# Side-chain swaps in a minibinder for RNA-free ribonuclease P

The target, RNA-free ribonuclease P from Thermococcus kodakarensis: MKFVLDTSIFVNPEVRKNFGDNPTEAMKTFLSYAEKLFGKVEFYMPPGIYREVMHFVDSEELRPAIELYIIKKPPNVHELKIPAFVVYELIEDIRRRIDKGLRVAEKAVRESVLDTDNVDNIIQKLRRNYRRALREGIVDSKEDFELILLAMELDATIVSADVGILTWAQKMGIKWVDSSVFREVLEGLVEKLEGKNL

The starting binder, 91 residues long: HMTFEEFLKQMRDLFKKGKVSRKKLRDFFREFMKKIGQEELFDDLSEDMLNDISDFFPSDEFEENDMYDVLYFFWYYFRPVLHDYFYHPDR

Backbone model:
Amino acid sequence: MKFVLDTSIFVNPEVRKNFGDNPTEAMKTFLSYAEKLFGKVEFYMPPGIYREVMHFVDSEELRPAIELYIIKKPPNVHELKIPAFVVYELIEDIRRRIDKGLRVAEKAVRESVLDTDNVDNIIQKLRRNYRRALREGIVDSKEDFELILLAMELDATIVSADVGILTWAQKMGIKWVDSSVFREVLEGLVEKLEGKNL
Amino acid sequence: HMTFEEFLKQMRDLFKKGKVSRKKLRDFFREFMKKIGQEELFDDLSEDMLNDISDFFPSDEFEENDMYDVLYFFWYYFRPVLHDYFYHPDR
């Protein structure tokens, strides 16, 4: 059984609280499960995600266990093949973002006609809403897409709380677990493994 | 060019001086974003970021133990430009 891990498990304070009060304690808790599951369950990260997590985990003491239990592996982007529908979905996502941006601009123009003394504030609102519209896409970074590609390559389960990543996993038929329930999944796997050893 | 470790040290030094107000937090992040040429992006999104921080924490004053959670919100909002700056310094 293989998992590809997103940053949010360790650093997002709403998700991470299931594992610990800070990123270092969350990593320590995760590593306690990974130790028990060693040889039965593998945990992977793309290098970009790994580097990001290590910004928040402030402990040289944990470093040997992290290196042992988390497999740092880039997706093989030169050999991996993706279904053509992925390109269609990316094109449609880009078109939707552009269309939303146009609607934000149209709203600002209408507001500026109705309140001509407030143009500077309307421009600031336009800029904010335009940036939000551009961020509403399914996948917004190279690092997030590398998670998806690595899970495809490994036939692994993605662990994330990011809606865009999970939407892509669902569309591509990739197994996924919401980060918010991941500790319960690990507990269940440990319990099943310990029951078999009886 | 500032490394992530140098940035984190400056942030830790800020939090060690005492409780950090919303204003001090904004000024700290804005000064960094200005240094990397991203002050307009910061000004566009900083209100959203600071509102999310205020909604998450019970107080508008932040303590040393809050630092990594505050850092998460900053990183979340500005992830692409922070990746470019820290990971691709020649661009």

The site was mostly helical. The binder's fourth helix lay across a target patch comprising Val11, Asn12, Pro13 and Phe56, then continued past His55 to the acidic Glu52, Glu143 and Asp144. Its third helix presented carboxylates to target Arg127, Arg128, Arg131 and Arg132, while its first helix reached target His55 and Asp58.

All structures and outcomes here were computed by a predictive model rather than measured. Each step was made on the best design so far and compared with it.

## 1. Pro58Phe and Pro89Asp

Given Pro58Phe and Pro89Asp, predicted binding stayed level. Both positions lay in binder loops and made no lasting contact with the target before or after, which may explain their tolerance. Binder Tyr68 lost its hydrogen bond to target Asp58 at no apparent cost. Neither swap was kept.

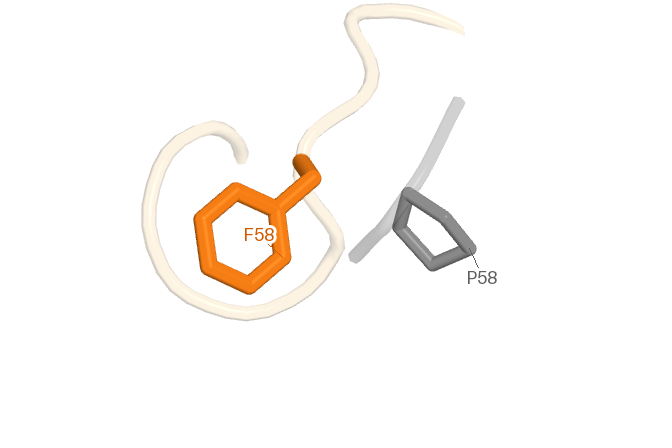
Pro58Phe, with the old side chain gray and the new one orange; target residues, otherwise blue, are too distant to appear. The close-ups each come from a single predicted structure, whose polar contacts are dashed; some don't hold up in repeat predictions, and the text doesn't count them.

## 2. Tyr72Leu

Tyr72Leu was predicted to be strongly affinity-reducing. On the fourth helix, the tyrosine had rested against target Val11, Asn12 and Pro13 and hydrogen-bonded to Asn12. With leucine, the model could not place the binder reliably, so there were no new contacts to interpret. Leucine lacks both the broad ring and the hydroxyl, and probably could not fill the same role. Tyr72 stayed.

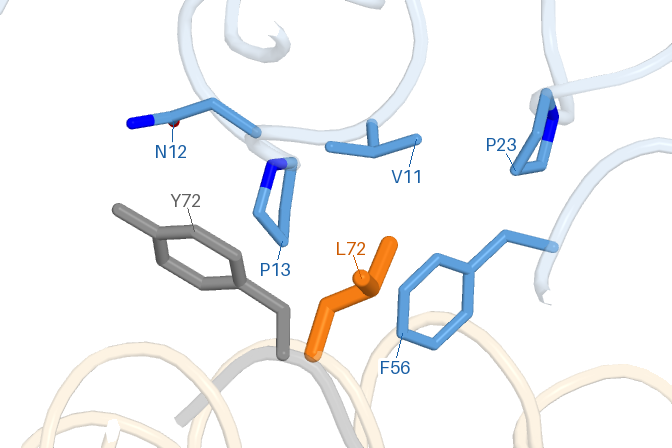
Tyr72Leu beside target Val11, Asn12, Pro13, Pro23 and Phe56.

## 3. Phe73Leu

The computed reading of Phe73Leu was a probable large loss in affinity. The phenylalanine, also on the fourth helix, had touched target Pro13, whereas leucine found no consistent partner. Neighboring binder Tyr72 gained contact with target Phe56 but lost its hydrogen bond to Asn12. Aromatic rings sit well against proline, and this one may also have helped position Tyr72. Phe73 was retained.

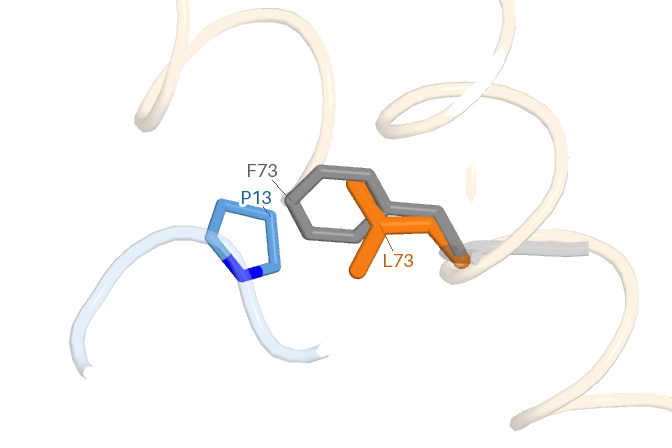
Phe73Leu beside target Pro13.

## 4. Trp75Asn

The binder bearing Trp75Asn was predicted to stick less well than the best design so far. From the fourth helix, tryptophan had covered target Glu52, His55 and Phe56 and donated a hydrogen bond to Glu52. Asparagine preserved that bond but packed against Phe56 alone. Although several other contacts shifted, this suggested that the ring's large surface mattered beyond its hydrogen bond. The swap was dropped.

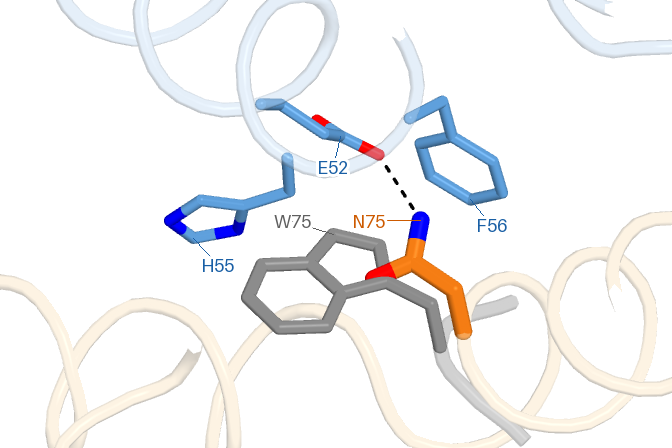
Trp75Asn with target Glu52, His55 and Phe56.

## 5. Glu47Asp

The modelled effect of Glu47Asp on binding was neutral. Shortening this third-helix side chain removed its salt bridge to target Arg128, and binder Asp48 also stopped leaning on that arginine. Binder Asp44 gained a hydrogen bond to target Gln124. Either the bridge contributed little or the new bond compensated. Glu47 remained.

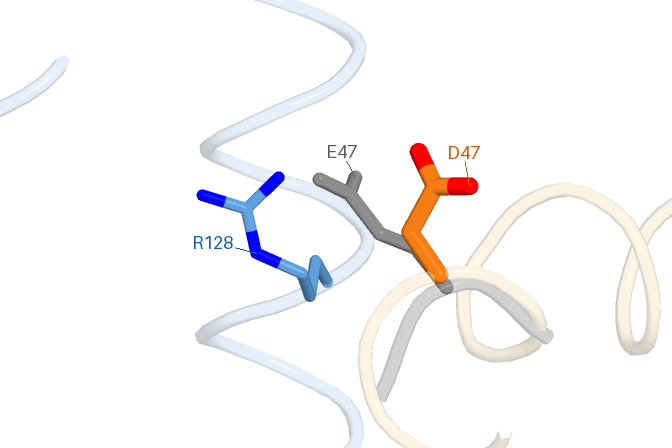
Glu47Asp near target Arg128.

## 6. Tyr72Ser

Per the model, Tyr72Ser probably lowered affinity sharply. Serine hydrogen-bonded to the backbone of target Val11 and still touched Pro13, but gave up the tyrosine's packing against Val11 and Asn12 and its bond to Asn12. A small hydroxyl-bearing residue thus seemed no more adequate here than leucine. Tyrosine stayed in place.

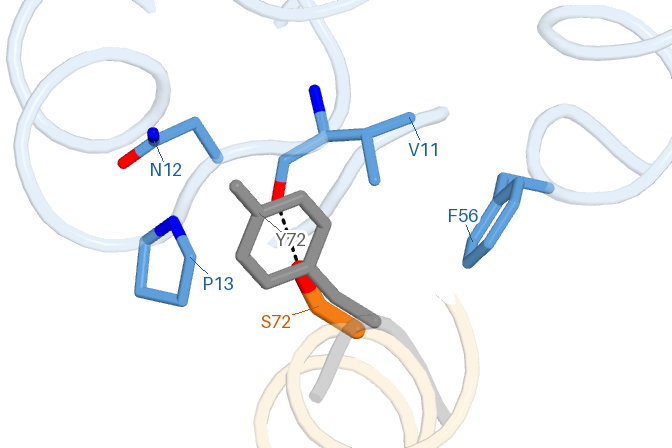
Tyr72Ser with target Val11, Asn12, Pro13 and Phe56.

## 7. Tyr87Asp

With Tyr87Asp, predicted binding rose. Near the end of the fourth helix, tyrosine had lain against target Arg51 and His55, hydrogen-bonding to the latter. Aspartate kept the Arg51 contact and added a salt bridge to it. That attraction may have outweighed both the lost His55 contacts and the nearby negative charge of target Glu143. Asp87 was carried forward.

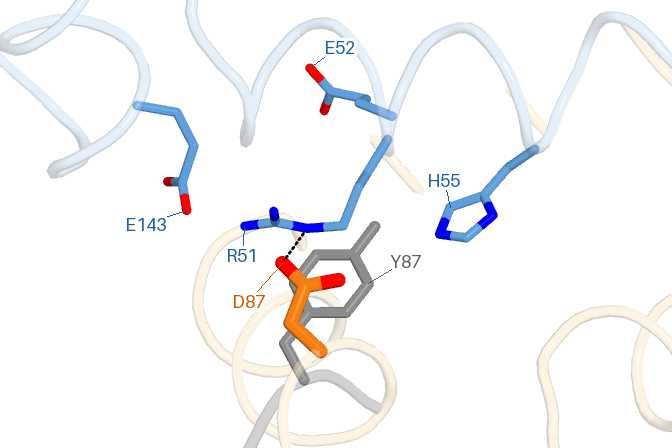
Tyr87Asp among target Arg51, Glu52, His55 and Glu143.

## 8. Phe56Lys

Phe56Lys, in the binder's third helix, was computed to be affinity-neutral. A ring contact with target Pro13 gave way to a salt bridge with target Glu14. Among other shifts, binder Asp48 lost its bridge to target Arg132. The exchanges apparently balanced, and the binder kept its phenylalanine.

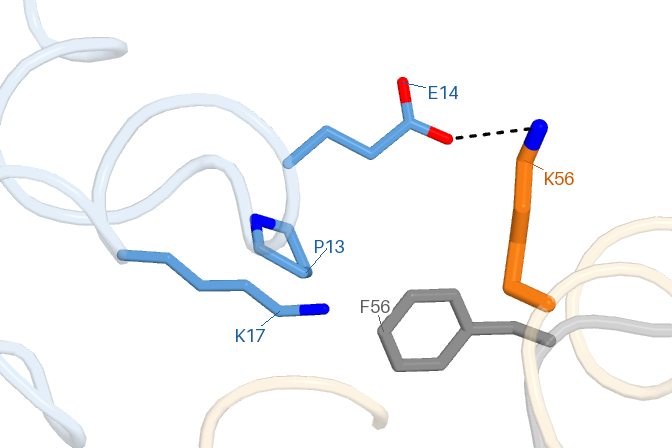
Binder Phe56Lys near target Pro13, Glu14 and Lys17.

## 9. His83Ile

The prediction for His83Ile was a probable slight gain in affinity. This fourth-helix histidine had contacted target Glu52 and Glu143, with a hydrogen bond to Glu52. Isoleucine touched both without that bond, perhaps fitting their nonpolar stems better.

Meanwhile, binder Asp87 traded its salt bridge with target Arg51 for a hydrogen bond to His55 and no longer sat close to Glu143, so the benefit may have been partly indirect. Ile83 was carried forward.

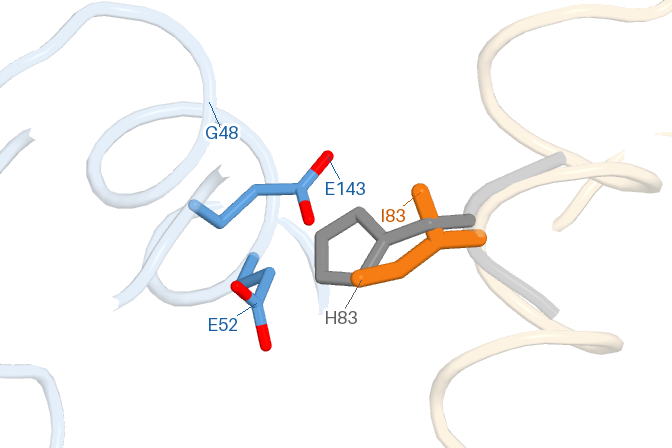
His83Ile with target Gly48, Glu52 and Glu143.

## 10. Phe4Met and Tyr72Trp

The binder carrying Phe4Met and Tyr72Trp was expected to hold the target more weakly than the best design so far. In the first helix, methionine kept phenylalanine's contact with target His55 and added target Phe56. Tryptophan still covered target Val11, Asn12 and Pro13 but lacked tyrosine's hydrogen bond to Asn12. Salt bridges to target Asp58 and Arg132 also disappeared. This step alone could not assign the loss to either swap, and both were dropped.

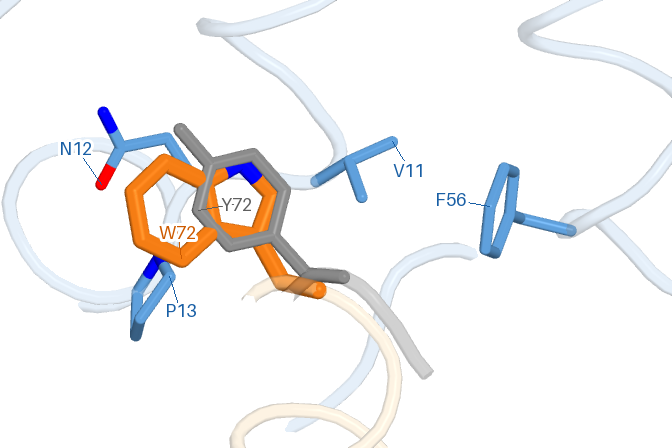
Tyr72Trp beside target Val11, Asn12, Pro13 and Phe56.

## 11. Leu8Lys and Leu45Glu

The joint effect of Leu8Lys and Leu45Glu on predicted binding was slightly favorable. In the first helix, Leu8 had only grazed target His55, whereas lysine hydrogen-bonded to that residue's backbone and formed a salt bridge with target Asp58. In the third helix, Leu45 had rested on target Arg131, whereas glutamate paired with Arg135. Each swap put a complementary charge beside a charged target residue, a plausible source of their combined gain. Both were kept.

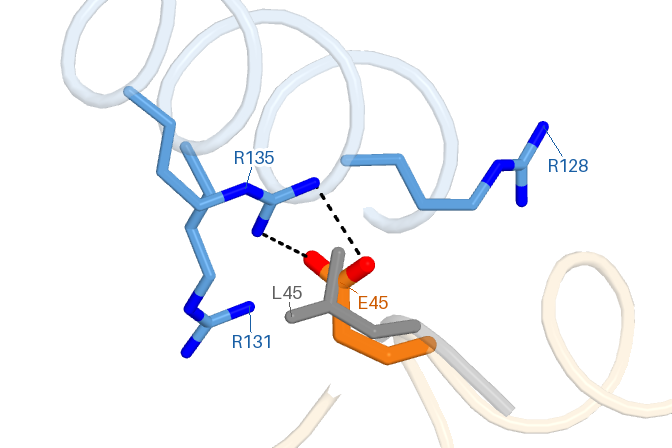
Leu45Glu near target Arg128, Arg131 and Arg135.

## 12. Phe4Met

Given Phe4Met alone, modelled binding held steady. Methionine contacted target His55 as phenylalanine had, so a ring seemed unnecessary here. This pointed to Tyr72Trp as the likelier cause of the loss in step 10, although the surrounding sequence had since changed. Phe4 remained.

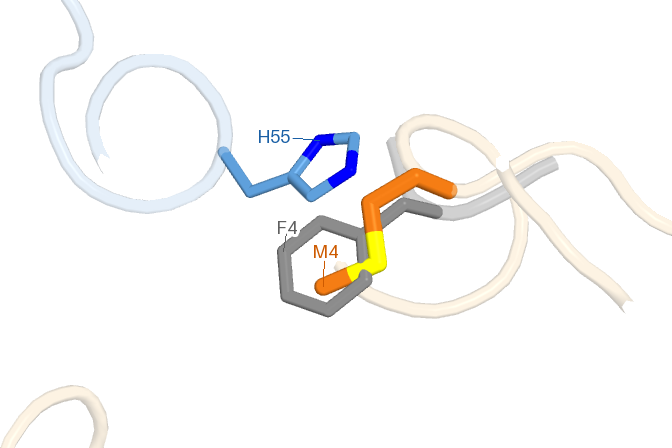
Phe4Met beside target His55.

## 13. Lys8Asn

Lys8Asn came out as affinity-neutral in the prediction. Asparagine lost both the backbone hydrogen bond to target His55 and the salt bridge to Asp58, which it merely brushed. This hinted that Glu45 had mattered more in step 11. However, binder Glu45 also gained a bridge to target Arg132 here, which could have masked a loss. Lys8 stayed.

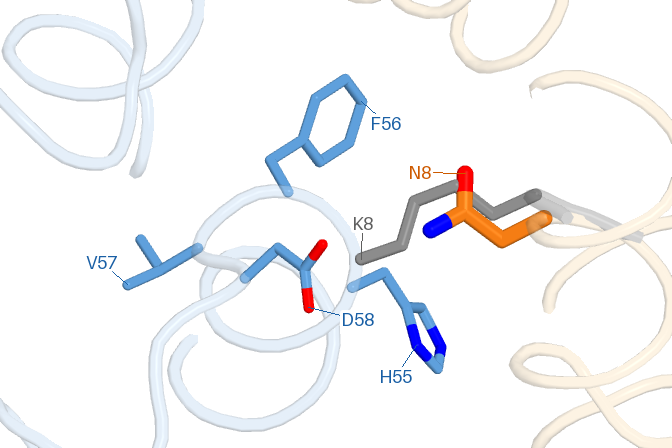
Lys8Asn with target His55, Phe56, Val57 and Asp58.

## 14. Tyr76Lys

According to the model, Tyr76Lys probably did not alter affinity. Although the position lay on the fourth helix next to Trp75, neither side chain engaged the target consistently, which likely explained the indifference. The swap was not kept.

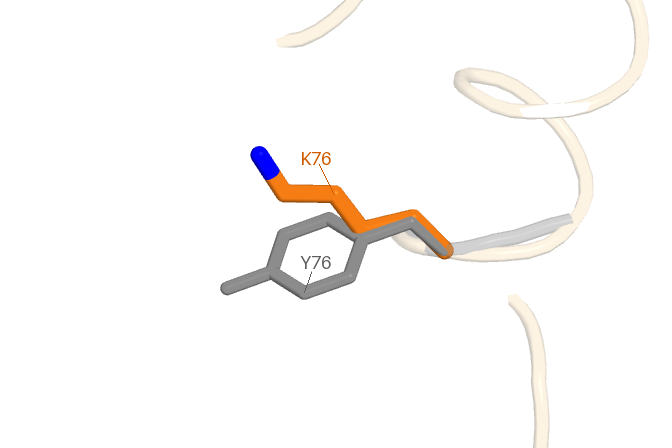
Tyr76Lys, with no target residue near enough to be drawn.

## What this target wants from a binder

The best design overall combined Leu8Lys, Leu45Glu, His83Ile and Tyr87Asp. It had a confidently modelled interface and was predicted to bind far better than the start.

Its sequence: HMTFEEFKKQMRDLFKKGKVSRKKLRDFFREFMKKIGQEELFDDESEDMLNDISDFFPSDEFEENDMYDVLYFFWYYFRPVLIDYFDHPDR

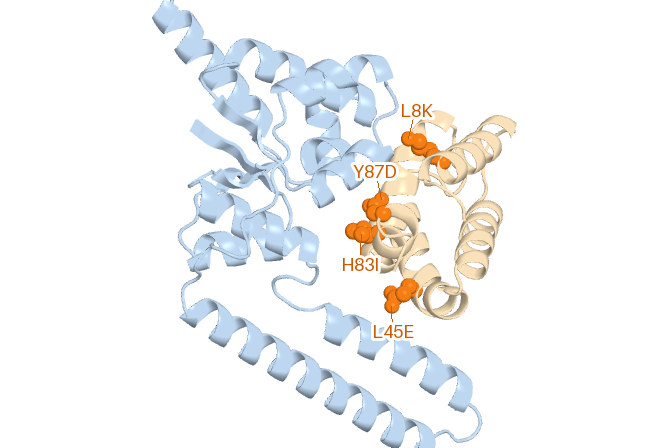
The whole final complex, with the target pale blue, the binder pale orange and side chains that differ from the start as orange spheres.

The predictions favored an aromatic center on the binder's fourth helix: Tyr72 against target Val11, Asn12 and Pro13, Phe73 alongside it, and Trp75 across target Glu52, His55 and Phe56. Phe73 had no persistent target contact in the final model, so contacts alone did not explain its importance. Farther along, where binder Arg79 bridged target Glu52 and Asp144, the predictions slightly preferred isoleucine at position 83 and plainly preferred aspartate at 87, beside target Arg51 and His55.

Around this center, the favored design matched charges. Binder Glu40, Asp44, Glu45 and Asp48 faced the target's arginine-rich helix, and binder Lys8 and Arg12 faced target Asp58. Yet individual salt bridges at binder positions 8, 47 and 56 came or went with little predicted effect, and positions 4, 58, 76 and 89 tolerated the swaps tried.

The changes to avoid, by these predictions, were smaller, nonaromatic side chains at binder positions 72, 73 and 75. At 72, even tryptophan was probably unfavorable, suggesting a preference for tyrosine's particular combination of ring and hydroxyl.